# Shaping a minibinder against Immunity protein 35

Our target is Immunity protein 35 from Neptunitalea chrysea: MNHTEAEIIAIVKKLMADLDIEYLEDIPFEIQVEKDIKKSYTKRIDMETAWGVGVSVPFHKKYEDGTIGITIDDATGEIEGYLFFSAGRPIPCYARLNEEGTYRLIPIGN

Our starting minibinder is: GYTPEEIEAIVPLLIPILKVMINMLKKHKKYKEAAEALIKNAREIIKEAEKMVEISKSEKLKKNLKKVKELVKELEKELQ

Co-folded model of the target and the binder:
Amino acid sequence: MNHTEAEIIAIVKKLMADLDIEYLEDIPFEIQVEKDIKKSYTKRIDMETAWGVGVSVPFHKKYEDGTIGITIDDATGEIEGYLFFSAGRPIPCYARLNEEGTYRLIPIGN
Amino acid sequence: GYTPEEIEAIVPLLIPILKVMINMLKKHKKYKEAAEALIKNAREIIKEAEKMVEISKSEKLKKNLKKVKELVKELEKELQ
């Protein structure tokens, strides 16, 4: 393992802050570690160890979902999946830091 | 439809997603529509994953799918 749970939580918190997405702080993040993921939902990379993180998101007019799922590659700490699950259609994205060190979502697809 | 690679990635991710929704319902009695939509989406993924378990014989997918099914039942209970 190249990352700790605490480091993964910090990455997700920064992602949510950078995207200006509020989450319910009284609901702990839920974490699932999985081995040997052949291509994330984004179809970009194989991951030997992947962190799956569930985050509560209050239903808003801007956001139609009550949860999101985030996949992080343990080897790099990079976000290799960002999915709204619940009321909306999943939108496969990944995320990278821009020149200012701020996460931006990058859509997958045509 | 989902590809086998997508199912292998999505099924384990559903575990923390379902757990979070269960916790949200237990603590805040107002996310019922979001929970219902998640159950519908999860059931579609479960159907595709069951086909894949039968074909691939993957014990990892079978284990994760069993947990997802348990969590969906728990979430349905919270809605009642």

Every structure and outcome here comes from computation, not from measurement.

## The central strands and their edges

We begin with the binder mutations I17→T/A42→I. I17, on helix 1, rests against target T67, G69 and F85, while A42, on helix 2, has no steady partner on the target. Predicted affinity for this mutant goes down. T17 only grazes target G69 and L83, and the binder shifts. A small polar side chain probably covers these strands poorly, though A42→I may contribute. The starting design remains the incumbent, the best so far and the parent of our next mutant.

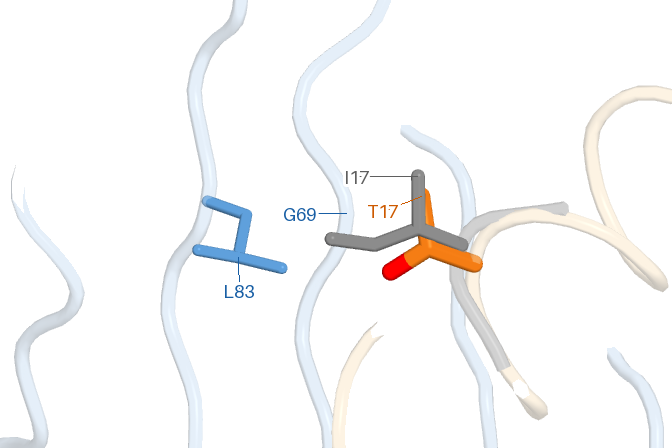
I17→T near target G69 and L83, with the old binder laid onto the new pose, the old side chain gray, the new one orange and the target blue. These views use one predicted model apiece and draw its polar contacts as dashes; the text follows the consensus of the predictions, so the two can differ.

Now take A37→S/N41→L, on helix 2. A37 makes no lasting target contact, and N41 hydrogen-bonds to the backbone of target S86. With these in place, predicted binding is about the same as the incumbent's. S37 brushes target E64, and L41 lies against target F85 and P90, perhaps trading a hydrogen bond for comparable hydrophobic contact. We keep neither.

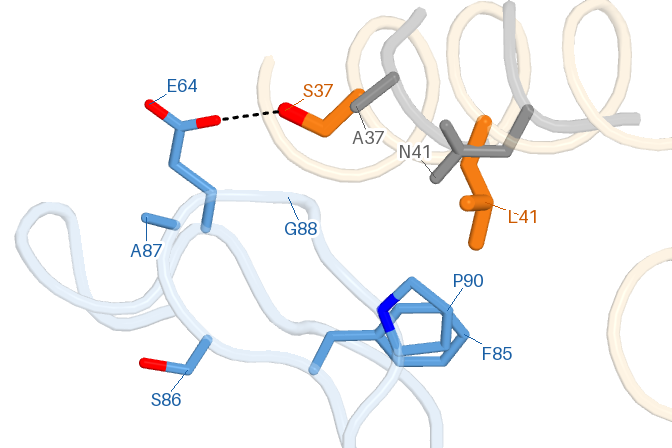
A37→S/N41→L with target E64, F85, S86 and P90.

In E6→D/N23→D, we change E6, which touches target Y41, and N23, which hydrogen-bonds to target E30. Predicted binding is severely impaired. The mutant cannot be placed reliably, so we have no new contacts to read. One plausible cause is repulsion between D23 and target E30.

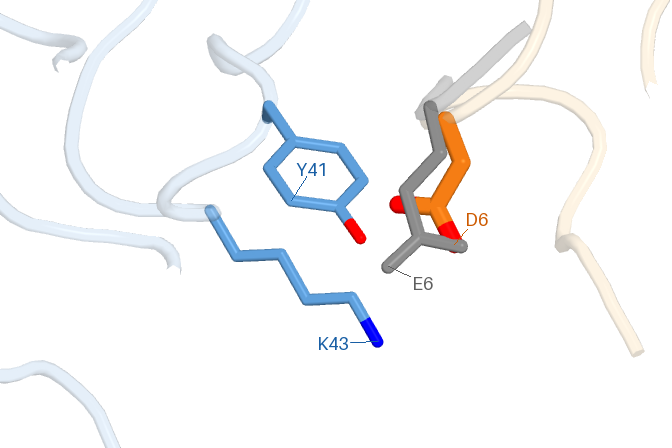
E6→D, laid onto the earlier design's pose, with target Y41 and K43.

Consider V20→H/N23→I. V20 sits over target E30, G54 and S56, beside N23's hydrogen bond to E30. The bottom line is much poorer predicted binding. H20 hydrogen-bonds to target S56, I23 touches E30 without bonding, and the binder moves. Bulk at 20 or lost polarity at 23 could be responsible.

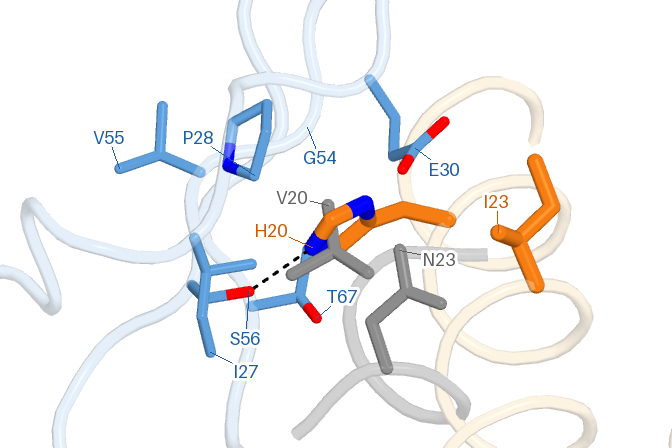
V20→H/N23→I with target E30, G54, S56 and T67.

Next is I10→V/P16→L. I10 contacts target Y41, and P16 meets target E30, Q32 and V53. Introducing the pair sharply lowers predicted affinity. V10 has no steady contact, while L16 reaches target G52, which binder L13 loses. Valine may be too short, or leucine too large so near the strands.

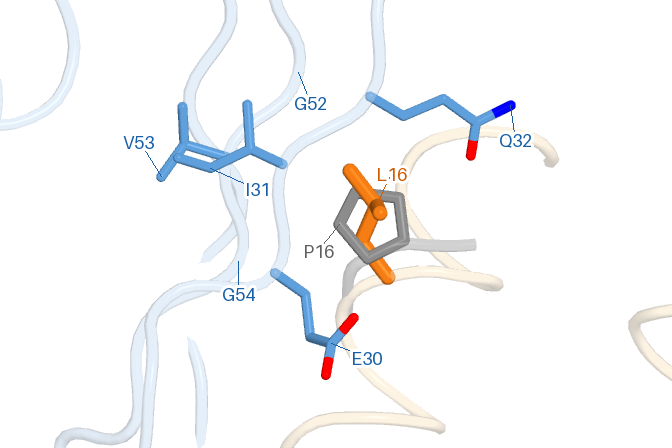
P16→L with target E30, Q32, G52 and V53.

At the binder's N-terminus we have Y2→F's smaller-side-chain counterpart, Y2→V, together with E5→F. Y2 has no consistent target contact, and E5 touches target K39. Predicted affinity for Y2→V/E5→F stays about the same. V2 remains unengaged, and F5 lies along target S40, Y41 and K43, while binder I10 loses Y41. The gains and losses may cancel, and the starting design is still our incumbent.

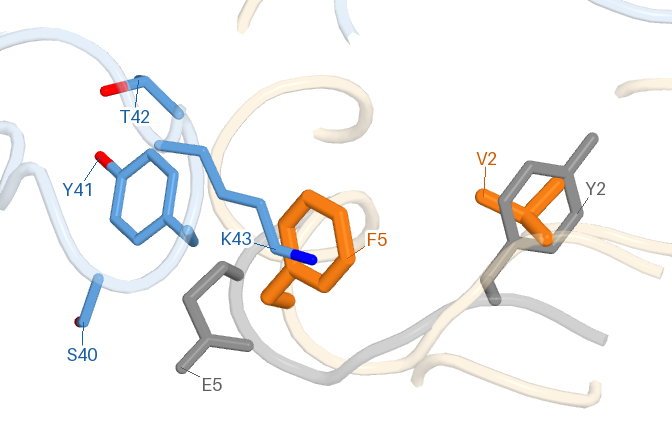
Y2→V/E5→F with target S40, Y41 and K43, the old binder laid onto the new pose.

## The middle of helix 1 and the acidic loop

Look at I17→M/M21→K. I17 covers target T67, G69 and F85, and M21 leans on target G66 and T67. With these in place, predicted binding is stronger than the incumbent's. M17 spans target T67, I68, G69 and L83, and K21 hydrogen-bonds to target S56 and the G66 backbone. Flexible methionine may follow the sheet better than branched isoleucine, though this pair alone cannot assign credit. Both mutations carry forward.

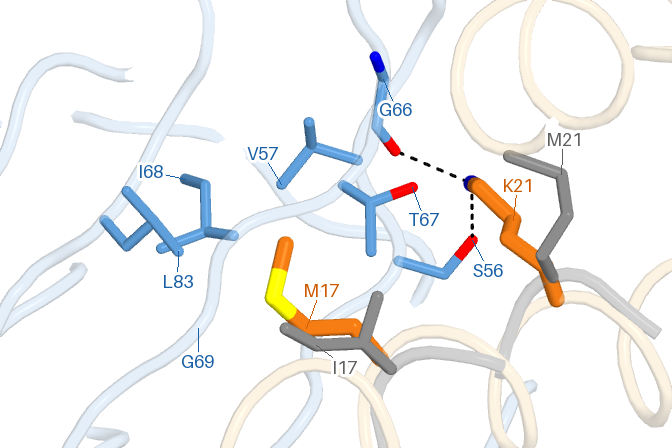
I17→M/M21→K with target S56, G66, T67, I68, G69 and L83.

To that design we add V20→Q/M24→I. V20 contacts target E30, G54, V55 and S56, and M24 touches target L24 and I27. Modelled binding is impaired. Q20 hydrogen-bonds to the target backbone at P28, G54 and S56, and I24 keeps only I27. The new bonds may not repay the cost of stripping water from glutamine, or the shorter residue at 24 may matter.

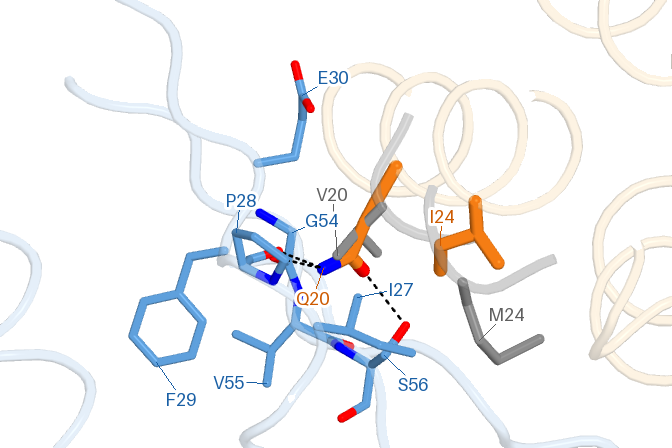
V20→Q/M24→I with target I27, P28, G54 and S56.

Now comes Y2→F/A37→K. In the incumbent, Y2 touches target P90, and A37 just skims target F59, E64 and D65. The bottom line is improved predicted binding. F2 keeps P90, K37 lies against E64 and D65, and binder M17 gains target F85. A positive charge plausibly suits this acidic loop, although F2 may share the credit. This mutant becomes the incumbent.

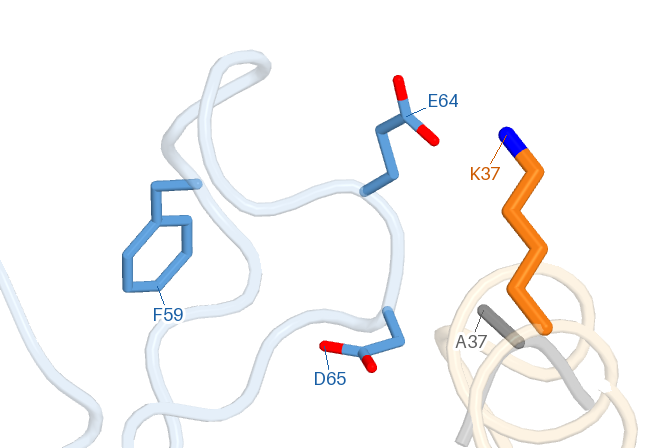
A37→K with target F59, E64 and D65.

M17→I/K37→A restores two starting residues. M17 currently spans target T67, I68, G69, L83 and F85, and K37 meets target E64 and D65. Introducing these mutations greatly lowers predicted affinity. I17 lacks the I68 and L83 contacts, and A37 merely brushes target A87. Reduced coverage of the sheet and of the acidic loop could both contribute.

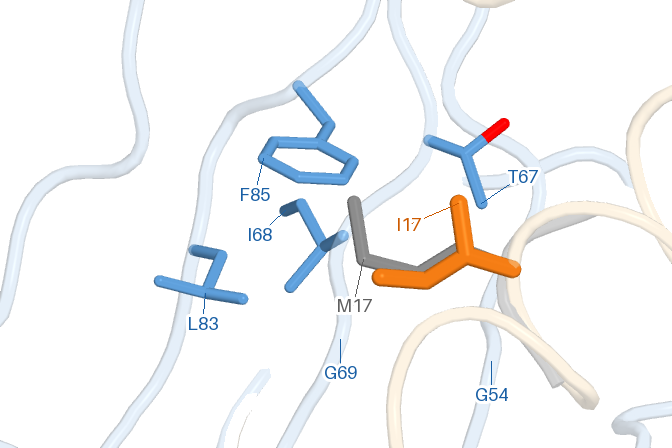
M17→I with target T67, I68, G69, L83 and F85.

Take K29→P/L38→M. K29 sits in a binder loop without a steady target partner, and L38, on helix 2, touches target D65. Predicted affinity is essentially unchanged. P29 stays out of contact, and M38 meets target T67 instead, which suggests some latitude at both positions. The incumbent stands.

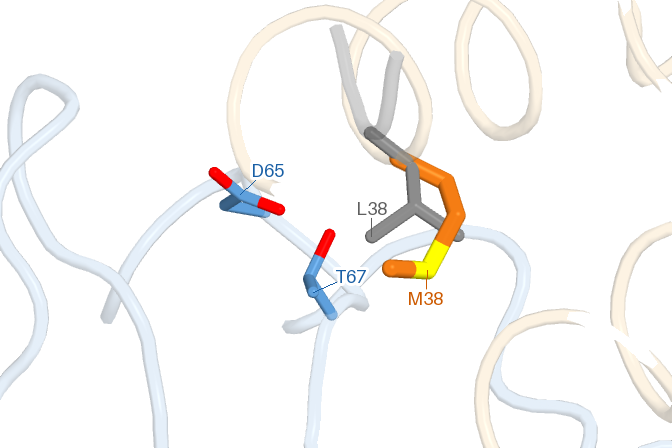
L38→M with target D65 and T67.

In K21→M/E44→A, we replace K21, which hydrogen-bonds to the backbone of target D65 and G66, and E44, which has no regular target contact. With these in place, computed binding roughly matches the incumbent's. M21 settles against target G66 and T67. Lysine's bonds therefore look replaceable, hinting that M17 drove the earlier gain. We stay with K21 and E44.

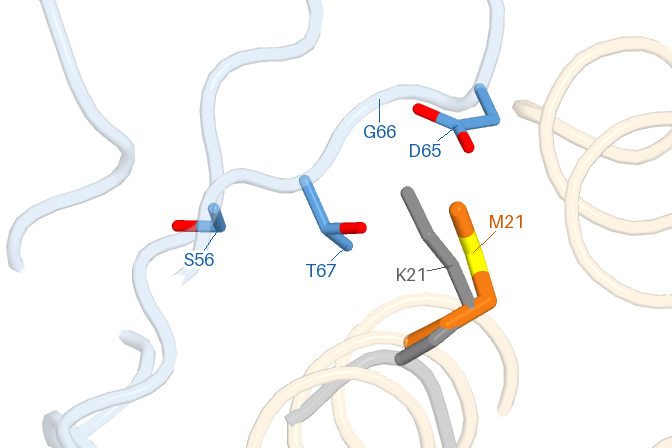
K21→M with target S56, D65, G66 and T67.

Next we have L14→Y/L38→H. L14 lies against target F85, and L38 against target D65. Predicted binding is preserved. Y14 keeps F85, and H38 hydrogen-bonds to D65, but binder M17 loses F85 and binder K21 loses its D65 bond. Contacts seem to be redistributed without net benefit, and neither mutation is kept.

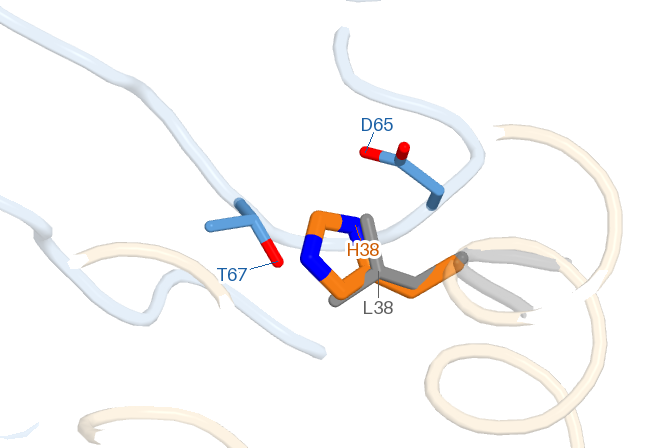
L38→H with target D65 and T67.

## The face of the sheet and its flanking loops

Consider L13→Y/M24→I. L13 nestles among target Y41, G52, G69, I70 and L83, while M24 now only skims target L24, I27 and S56. The bottom line is far poorer predicted binding. Y13 hydrogen-bonds to target T71 but loses Y41 and G52, and I24 rests on I27 and S56. The tyrosine ring may fit badly in leucine's place, though I24 also appeared in an earlier losing mutant.

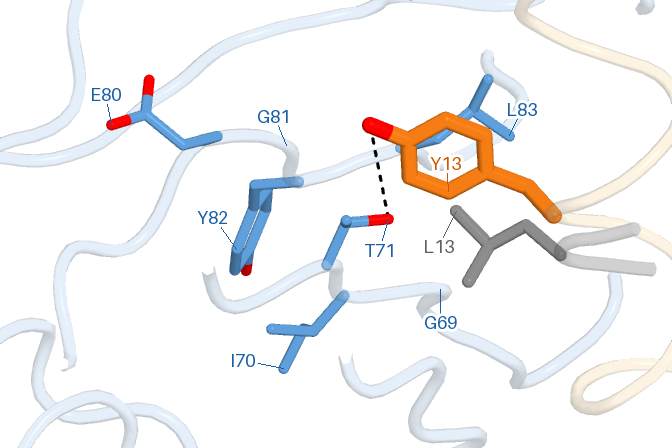
L13→Y with target G69, I70, T71, G81 and L83.

Then comes P16→R/V20→I. P16 touches target E30, G52 and V53, and V20 covers target E30 and G54 through S56. Introducing the pair lowers predicted affinity steeply. R16 reaches target E34 and hydrogen-bonds to T71, and I20 meets target E30, V53 and G54. The binder shifts, and its L13 loses target G52 and G69. Larger side chains probably keep the helix from seating closely.

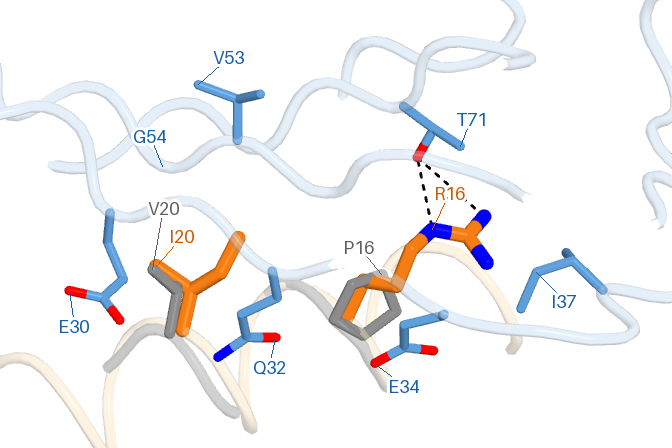
P16→R/V20→I with target E30, E34, V53, G54 and T71, the old binder laid onto the new pose.

Look at P12→A/K37→R. P12 contacts target E34, and K37 contacts target E64 and D65. Predicted affinity stays level. Both replacements keep those partners, and R37 adds a hydrogen bond to the E64 backbone. Either long, positive side chain appears to suit the loop, and the incumbent stays.

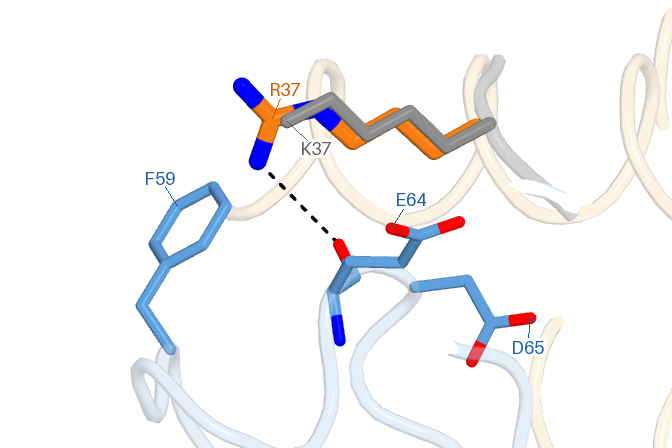
K37→R with target F59, E64 and D65.

Now take K21→Q/K66→E. K21 bonds to the backbone of target D65 and G66, while binder K66, on helix 3, makes no steady target contact. With these in place, modelled binding is about equal to the incumbent's. Q21 keeps the D65 bond and touches target T67, and E66 stays unengaged. A charge at 21 seems unnecessary. Neither mutation carries forward.

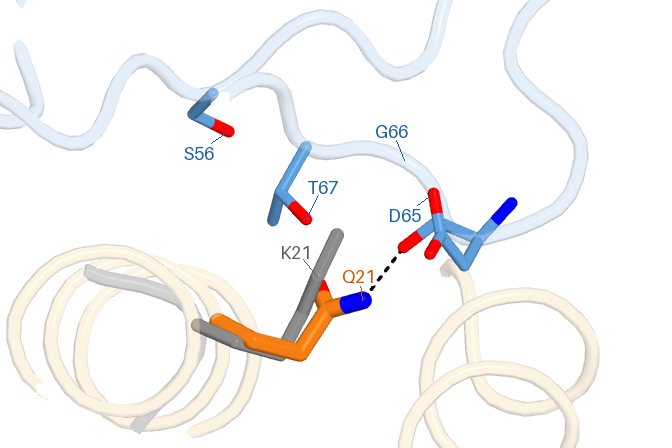
K21→Q with target S56, D65, G66 and T67.

In M17→V/K21→M, we change M17, which spans target T67 through G69, L83 and F85, and K21, with its bonds to target D65 and G66. Predicted binding is impaired. V17 retains only T67, and M21 touches G66 and T67. Since K21→M was tolerated before, valine's short reach is the likelier cause.

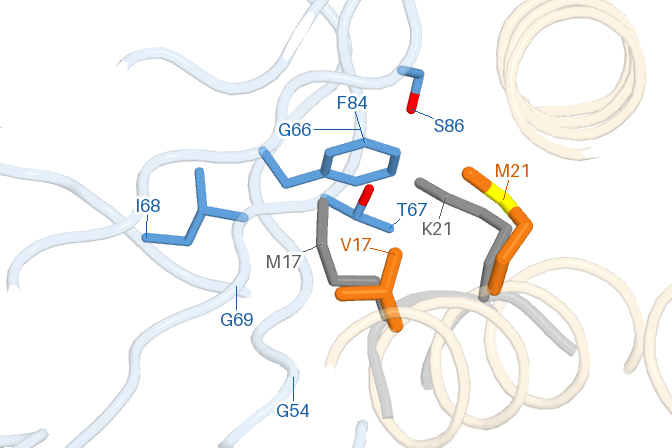
M17→V/K21→M with target G66, T67, I68 and G69.

Consider L13→Y/K60→F. L13 sits among target Y41, G52, G69, I70 and L83, and K60, on helix 3, hydrogen-bonds to the backbone of target K35 and D36. The bottom line is much weaker predicted binding. Y13 turns toward target T42 and K43, bonding to the T42 backbone, and F60 finds no steady partner. Tyrosine again seems a poor fit, though losing K60's bonds may also hurt.

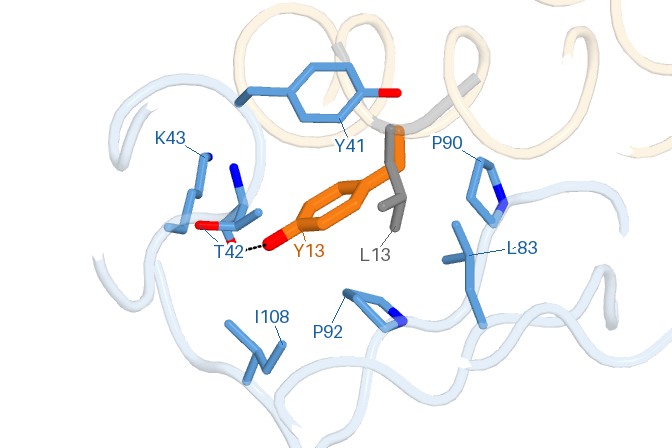
L13→Y with target Y41, T42, K43 and L83, the old binder laid onto the new pose.

## The whole interface

The best design carries Y2→F/I17→M/M21→K/A37→K. It is predicted to bind better than the start, with a confidently modelled interface.

Its sequence is: GFTPEEIEAIVPLLIPMLKVKINMLKKHKKYKEAAEKLIKNAREIIKEAEKMVEISKSEKLKKNLKKVKELVKELEKELQ

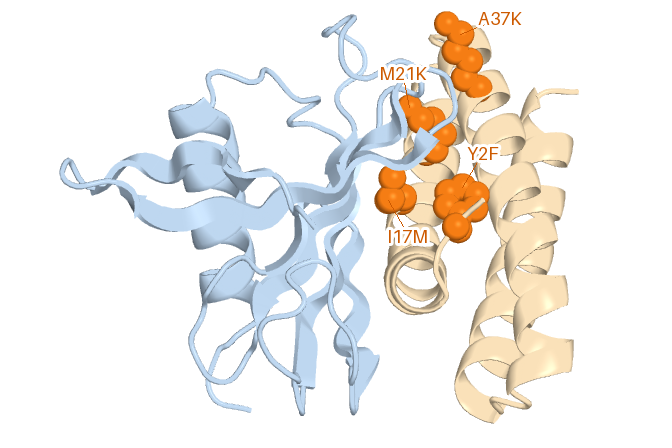
The final complex, with the target pale blue, the binder pale orange and the side chains that differ from the start as orange spheres.

So what does this target want? The predictions favor a helix lying close against the target's strands around G52, G54 and G69. On the binder, that means leucine at 13, compact residues such as proline at 16 and valine at 20, and a long, flexible methionine at 17 reaching target L83 and F85.

Around that core, they favor designs with lysine or arginine at binder position 37, beside target E64 and D65. They also favor keeping binder N23 bonded to target E30 and, less certainly, binder K60 bonded to the target backbone. Binder positions 12, 14, 21, 38 and 41 appear more forgiving.

The predictions disfavor designs with tyrosine at 13, larger residues at 16 or 20, threonine or valine at 17, or aspartate or isoleucine at 23, although paired mutations leave individual blame uncertain. Several losing mutants make new hydrogen bonds, so on this sheet the predictions seem to favor a close fit over extra polar contacts.